# Fitting a nanobody to a bacterial urease-associated protein

A site made of loops and helix poses a mixed chemical problem. On this bacterial urease-associated protein, nonpolar side chains lie among amides, a carboxylate and exposed backbone, and a binder must bury the former without stranding the latter away from water. The structures and binding effects described here are all predictions, not measurements.

Target: MALELRPNCEGCDKDLPPAATDAMICSYECTWCSACVDRLRNVCPNCGGGFVPRPIRPATEWRPGLSVAQRPASTRRVHMSFSWVQAQELSAALAGIDPAAR

Starting nanobody: QVQLQESGGGLVQAGGSLRLSCAASEHTFKAFKMGWFRQAPGKEREFVAAILTKIDLPYYADSVKGRFTISRDNAKRTQYLQMSSLKPEDTAVYYCAATNGFRLGFDEDNFDYWGQGTQVTVSS

Computed backbone of the complex, before any changes:
């Protein structure tokens, strides 16, 4: 299975197309823009883990069968189902703990 | 086997206190999130309180914050809701709920397991 490229930030609904350089993902592939990750203080509201920059999937088929066209991004938009206050309470509890120690 | 079982409901006068208990199976007590909802006659079931079980981080509905306290006893596999300064509008059937889902949210759709409910009646 390949990494699912999701179309939007769960926090602010900003478009995050495959080439976006400000898309961030957690280990369960929740997708947020870098500004919203800063607001979360690097605490994923769904798993508690940290975020990393999302890898770029090339448009060019450098290897046969592997490209954005051959392995397209998801079109399903996801939005946070909780308030920023609720997310930030979790952030306050966890942000002082290095992600590897969580 | 029963997954969640509430007890401790009853009739109490306004300003009084009551502690609800929720006994959980071993599997259900290990849930990521456990909580309490309530449903007054003719109303939708509403969120009251929940706790993220691994870190003991509680969340409360605004209407009960400062008056209700959620807690857990691991040895007894029991969750508690301590209710203080009770008001007639707290009258409802109270449900214990749990989920293994890791999603933060506190809508009733976020909970997988439900108790049968216990009646709390607050008289004026």
């Amino acid at each position: 299975m390949a990494l699912e490229l999701r179309p939007n930030c769960e926090g602010c609904d900003k478009d995050l197309p495959p080439a976006a350089t400000d898309a961030m993902i957690c280990s369960y592939e929740c997708t947020w823009c870098s500004a919203c990750v800063d607001r979360l203080r690097n605490v994923c509201p769904n798993c508690g883990g940290g975020f990393v920059p999302r890898p770029i999937r090339p448009a060019t088929e450098w290897r046969p069968g592997l490209s954005v066209a051959q392995r397209p991004a998801s079109t399903r938009r996801v939005h946070m189902s909780f308030s920023w206050v609720q997310a930030q309470e979790l952030s306050a509890a966890l942000a002082g703990i290095d992600p590897a120690a969580r | 086997q029963v997954q969640l079982q509430e007890s401790g409901g009853g009739l109490v006068q306004a300003g009084g206190s009551l502690r609800l208990s929720c006994a959980a199976s071993e599997h259900t007590f290990k849930a990521f999130k456990m909580g309490w909802f309530r449903q007054a006659p003719g109303k939708e079931r509403e969120f009251v309180a929940a706790i993220l079980t691994k870190i003991d981080l509680p969340y409360y509905a605004d209407s009960v914050k400062g008056r209700f306290t959620i807690s857990r006893d691991n040895a007894k596999r029991t969750q508690y809701l301590q209710m203080s300064s009770l008001k007639p509008e707290d009258t409802a059937v109270y449900y214990c709920a749990a989920t293994n889902g890791f999603r933060l949210g506190f809508d009733e759709d976020n909970f997988d397991y439900w108790g049968q409910g216990t009646q709390v009646t607050v008289s004026s």

Numbering is sequential along each chain and follows no antibody scheme. Initially, the binder's CDR2 lays I55, L57 and Y59 along a target helix, while its CDR3 reaches the loops and helix with F102, L104 and F106. All mutations are in the binder, and each mutant is compared with the template, the best design so far.

## F102Q/R103L

In CDR3, F102 rests against target N46 and C47, while R103 only grazes N46. The predicted outcome of F102Q/R103L is a gain in binding, and this mutant becomes the template.

Q102 retains contact with target N46. L103 forms a backbone-to-backbone hydrogen bond with that residue and lies against target N46, C47 and L90. A compact, uncharged side chain probably settles between loop and helix more easily than arginine, although the two mutations' contributions cannot be separated.

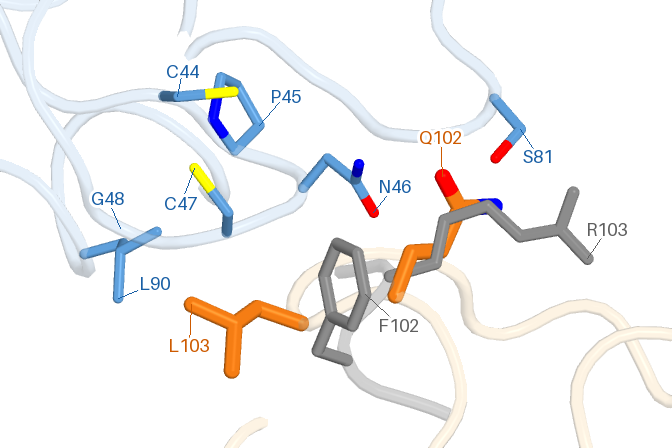
F102Q/R103L near target N46, C47 and L90, with the old binder overlaid on the new pose, old side chains gray, new ones orange and target residues blue. The close-ups each come from a single predicted structure, whose polar contacts are dashed; only those that persist from model to model count as bonds in the text.

## L52T/L104G

L52 in CDR2 brushes target L90. L104 sits among target P45, F82, A87 and L90, its backbone hydrogen-bonded to that of P45. Relative to the template, L52T/L104G greatly weakens the predicted association.

No reliable bound arrangement emerges, so there are no new contacts to inspect. Glycine would leave a nonpolar hollow empty and loosen CDR3, and T52 may add to the cost.

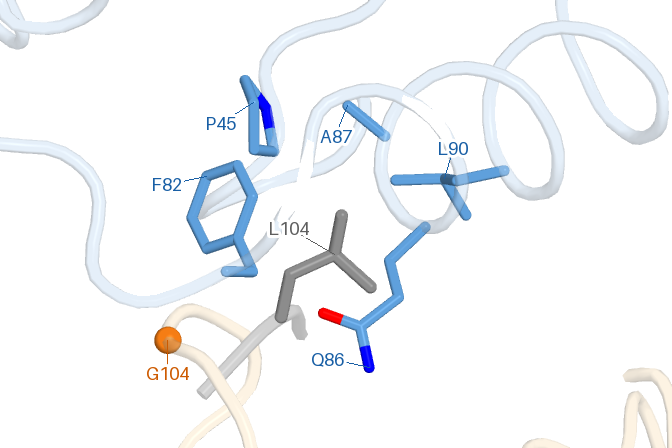
L104G overlaid on the template's pose, near target P45, F82, A87 and L90.

## L57D/N110L

L57 in CDR2 leans on target L90, and N110 in CDR3 skims target S81. This pair of mutations sharply weakens predicted binding.

The mutant cannot be placed with confidence. Putting a carboxylate against a target leucine plausibly costs hydration with nothing in return, though N110L may also matter.

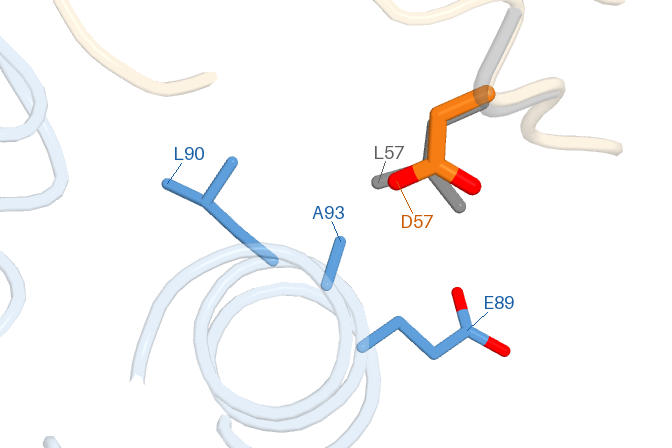
L57D overlaid on the template's pose, beside target E89, L90 and A93.

## L52I/L57I

Both CDR2 leucines meet target L90, L52 only marginally. The computed outcome of L52I/L57I is a large loss of binding.

The binding geometry becomes uncertain. Isoleucine matches leucine in size and hydrophobicity but branches nearer the backbone, which suggests that shape matters at one or both positions.

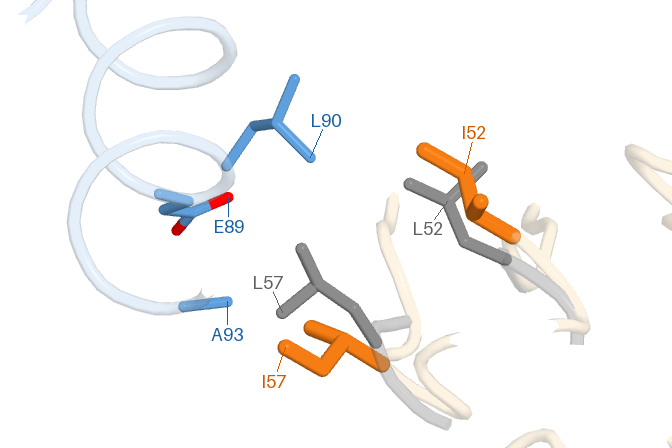
L52I/L57I overlaid on the template's pose, beside target E89, L90 and A93.

## L104F/G105A

L104 occupies the hollow lined by target P45, F82, A87 and L90, and G105 lightly touches target S81 and F82. Relative to the template, L104F/G105A greatly weakens the modelled association.

No dependable complex results. The ring may overfill the hollow, or alanine may resist a loop conformation that glycine allows.

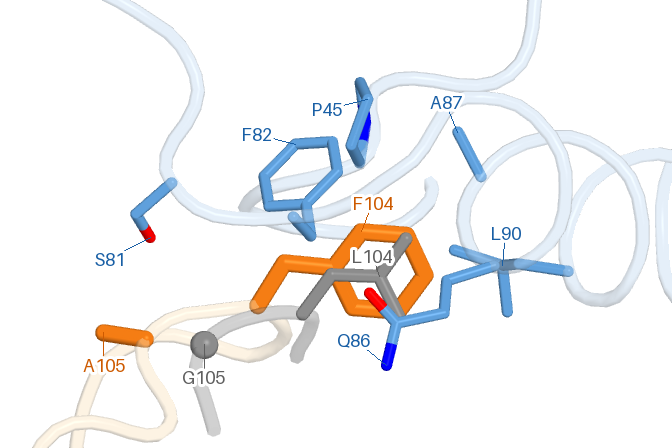
L104F/G105A with target P45, S81, F82, A87 and L90.

## L57F/L104K

L57 and L104 both contact target L90, and L104 also meets target P45, F82 and A87. Together these mutations are predicted to weaken binding severely.

The new contacts are unresolved. Lysine would bring a charge into nonpolar surroundings or have to turn away, while F57 may crowd the helix.

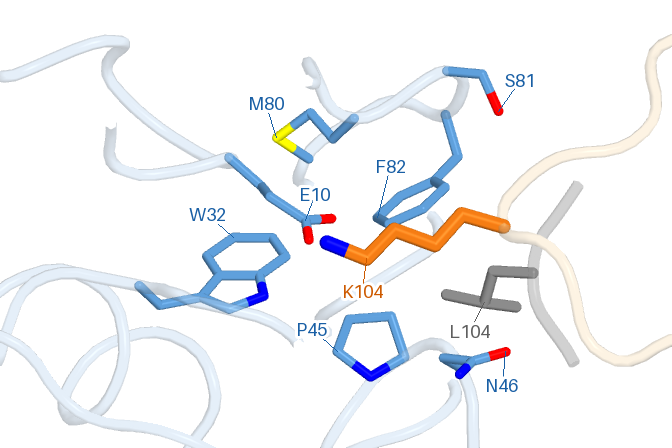
L104K overlaid on the template's pose, near target E10, W32, P45 and F82.

## I55Q/L104Y

I55 in CDR2 lies against target L94, and L104 fills the space between target P45 and the helix. The expected outcome of I55Q/L104Y is a large loss of binding.

The nanobody finds no convincing position. Tyrosine may be too long for that space, and glutamine probably makes a poorer partner for target L94.

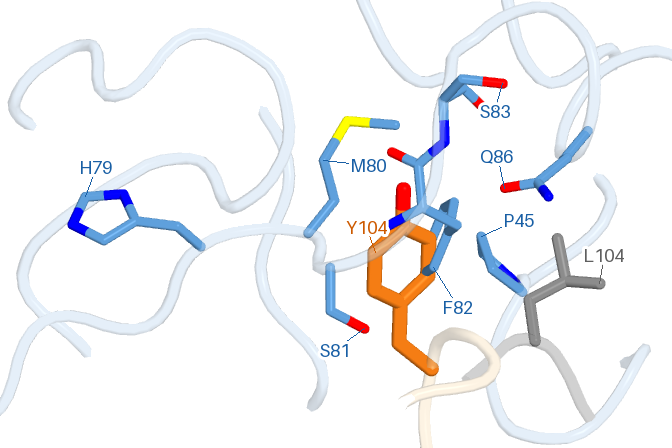
L104Y overlaid on the template's pose, near target P45, S81, F82 and Q86.

## K30S/Y59F

K30 in CDR1 has no lasting target contact. Y59 lies along target Q86 and E89 and hydrogen-bonds to the target backbone at Q86 and L90. Relative to the template, K30S/Y59F strengthens the predicted association, and both mutations carry forward.

F59 keeps the ring contacts without the hydrogen bonds, and S30 still has no steady partner. The hydroxyl thus appears dispensable, perhaps because its bonds hardly repay its removal from water. The contacts alone do not explain the gain or assign it to either mutation.

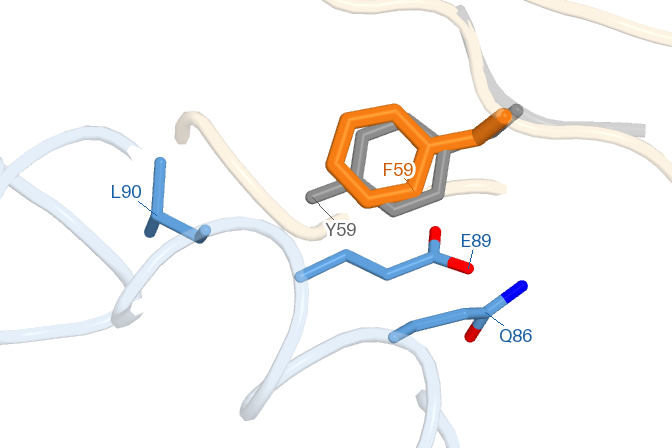
Y59F beside target Q86, E89 and L90.

## F59T/D107T

F59 covers target Q86 and E89, while D107 in CDR3 just reaches target S81. The two threonines greatly weaken computed binding.

No trustworthy pose remains. Threonine probably cannot replace the ring's broad contact with the helix, and the role of T107 is unknown.

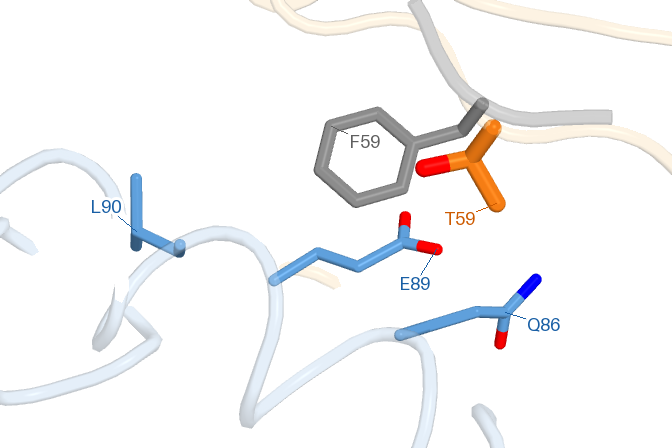
F59T beside target Q86, E89 and L90.

## L103W/F106Y

L103 touches target N46, C47 and L90, with backbone hydrogen bonds to target P45 and N46. F106 rests on target F82 and Q86. The predicted outcome of L103W/F106Y is a large loss of binding.

The complex is poorly defined. A bulky indole could pry the paired backbones apart, and the hydroxyl of Y106 could be costly to bury.

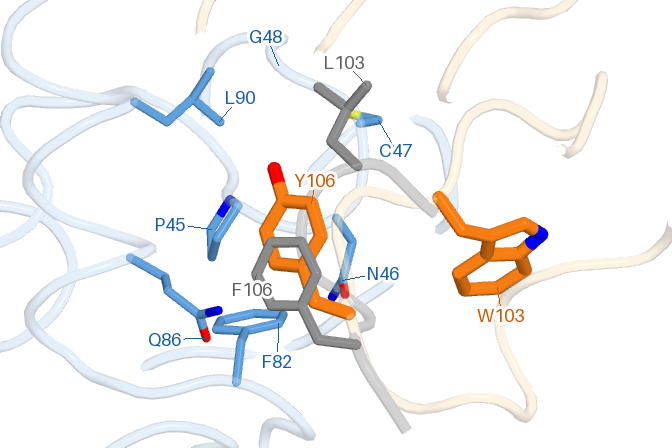
L103W/F106Y with target N46, C47, F82, Q86 and L90.

## D107L/N110D

D107 and N110, both in CDR3, make only glancing contact with target S81. Relative to the template, D107L/N110D strengthens the modelled association, making this mutant the new template.

L107 now sits against target S81, while D110 remains peripheral. Leucine probably approaches the surface more readily than a strongly hydrated aspartate, though moving the negative charge to position 110 may also help.

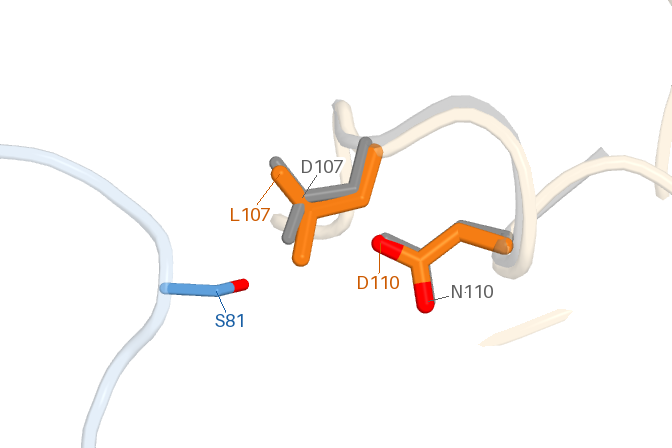
D107L/N110D near target S81.

## L57G/L103H

L57 meets target L90, and L103 bridges from that residue to target N46 and C47. This combination strongly weakens predicted binding.

No clear binding mode survives. Glycine removes a nonpolar side chain and histidine introduces a polar ring, so both plausibly spoil the cover over target L90.

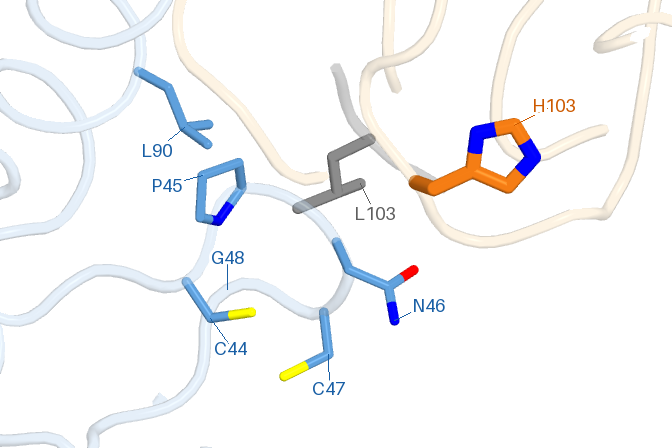
L103H overlaid on the template's pose, near target P45, N46, C47 and L90.

## F59K/L103Y

F59 lies across target Q86 and E89, and L103 adjoins target N46, C47 and L90. The computed outcome of F59K/L103Y is a large loss of binding.

Placement is unreliable. Lysine might in principle pair with target E89, but any such benefit seems outweighed by losing the ring, enlarging residue 103, or both.

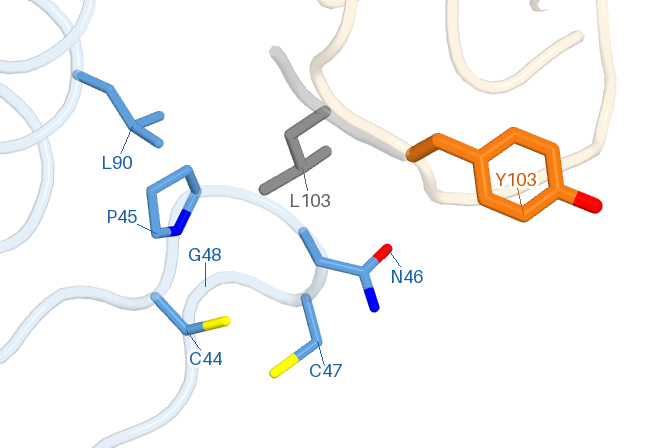
L103Y overlaid on the template's pose, near target P45, N46, C47 and L90.

## L57Y/F59N

Along the target helix, binder L57 contacts target L90 and binder F59 contacts target Q86 and E89. Relative to the template, L57Y/F59N greatly weakens the expected association.

The contacts can no longer be assigned. A ring at 57 apparently cannot make up for a small amide at 59, and may itself fit badly.

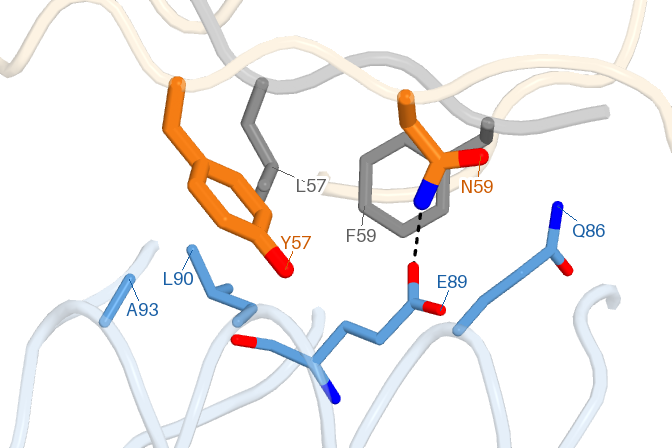
L57Y/F59N beside target Q86, E89, L90 and A93.

## Q102F/L103R

Q102 touches target N46, while L103 pairs with the target loop's backbone and reaches target C47 and L90. Restoring the starting residues here sharply weakens predicted binding.

F102 only brushes target P45 and N46. R103 contacts target N46 but lacks the backbone hydrogen bonds and leucine's other partners, and binder F106 loses target F82. This suggests that the Q102/L103 pair helps seat CDR3 beyond its own contacts.

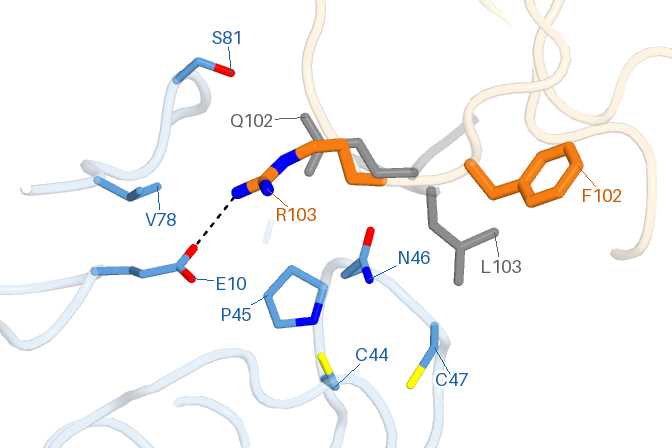
Q102F/L103R with target E10, P45, N46, C47 and S81.

## F59D/L104S

F59 rests on target Q86 and E89, and L104 nestles among target P45, F82, A87 and L90. The modelled outcome of F59D/L104S is a large loss of binding.

No credible complex appears. Aspartate may be repelled by target E89, and serine is probably too small and polar for the hollow.

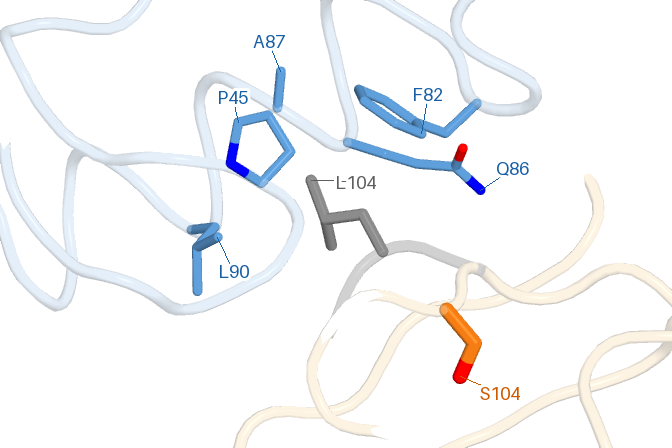
L104S overlaid on the template's pose, near target P45, F82, A87 and L90.

## Q102L/L104E

Q102 lies beside target N46, and L104 spans target P45, F82, A87 and L90. Relative to the template, Q102L/L104E greatly weakens the predicted association.

The bound orientation is uncertain. Burying glutamate among nonpolar groups is a likely penalty, and the separate effect of L102 is unknown.

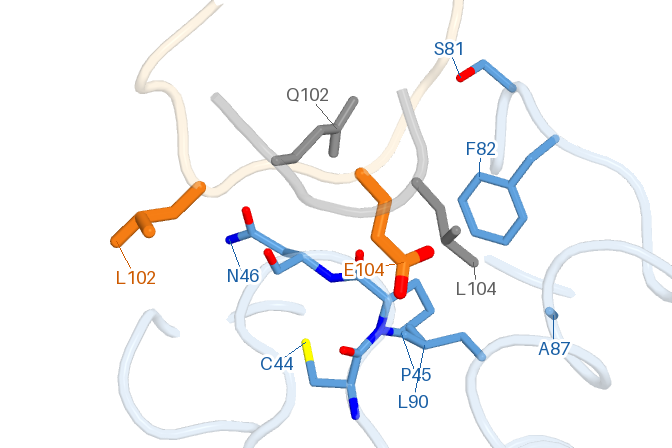
Q102L/L104E overlaid on the template's pose, near target P45, N46, F82 and L90.

## L103R/L104F

L103 and L104 both hydrogen-bond to the backbone of target P45 and touch target L90. Replacing them with arginine and phenylalanine severely weakens computed binding.

There is no well-supported pose. Each mutation has already appeared in a mutant predicted to bind far worse, consistent with a snug site that suits two leucines.

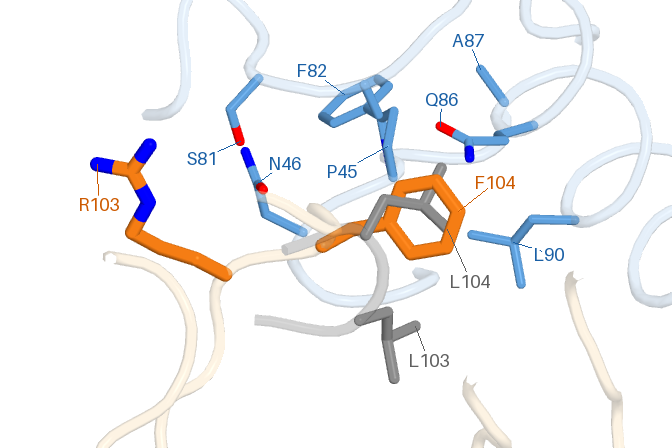
L103R/L104F with target P45, N46, F82, A87 and L90.

## F59I/G105L

F59 contacts target Q86 and E89, while G105 skims target S81. The predicted outcome of F59I/G105L is a large loss of binding.

The nanobody shifts. I59 meets target E89 and A93, L105 meets target P45, F82 and L90, and binder L57 gains target L94. However, binder Q102 leaves target N46, and L103 loses its backbone hydrogen bonds. The added bulk at 105 may displace CDR3, and the new contacts apparently do not compensate.

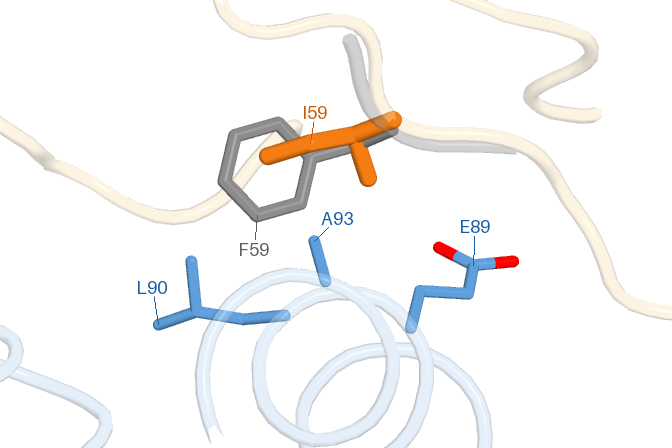
F59I beside target E89, L90 and A93, with the old binder overlaid on the new pose.

## The resulting design

The best design overall is the template established by D107L/N110D, which carries K30S/Y59F/F102Q/R103L/D107L/N110D. It is predicted to bind far better than the starting nanobody, with moderate confidence in the modelled interface.

Final nanobody: QVQLQESGGGLVQAGGSLRLSCAASEHTFSAFKMGWFRQAPGKEREFVAAILTKIDLPFYADSVKGRFTISRDNAKRTQYLQMSSLKPEDTAVYYCAATNGQLLGFLEDDFDYWGQGTQVTVSS

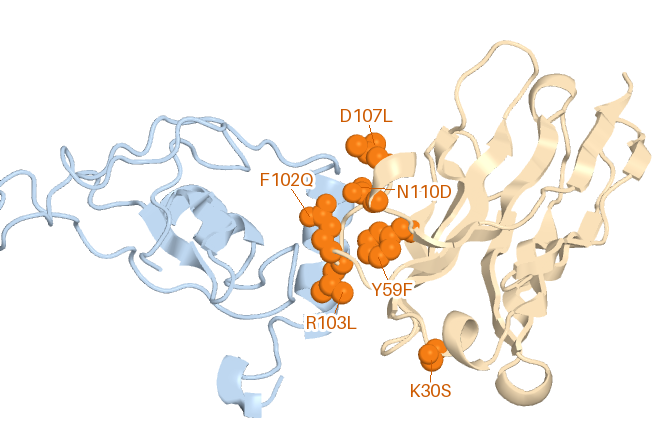
The whole final complex, with the target pale blue, the binder pale orange and side chains that differ from the start as orange spheres.

## What this target asks of a binder

The predictions favor a CDR3 that pairs its backbone with target P45 and N46 while presenting leucines at 103 and 104. L103 links the target loop to target L90, and L104 fills the hollow formed by target P45, F82, A87 and L90. Around this core, they favor glutamine at 102 against target N46, phenylalanine at 106 against target F82 and Q86, and leucine at 107 against target S81. In CDR2, they favor leucine at 57 on target L90 and an aromatic ring at 59 across target Q86 and E89.

Because the mutations come in pairs, preferences at single positions remain inferences. The predictions argue against charges or rings at binder positions 57, 103 and 104, very small residues at 57 and 104, removing the ring at 59, and enlarging G105. Hydrophobicity alone does not seem sufficient: the favored side chains cover the target's nonpolar surface while letting the two backbones meet.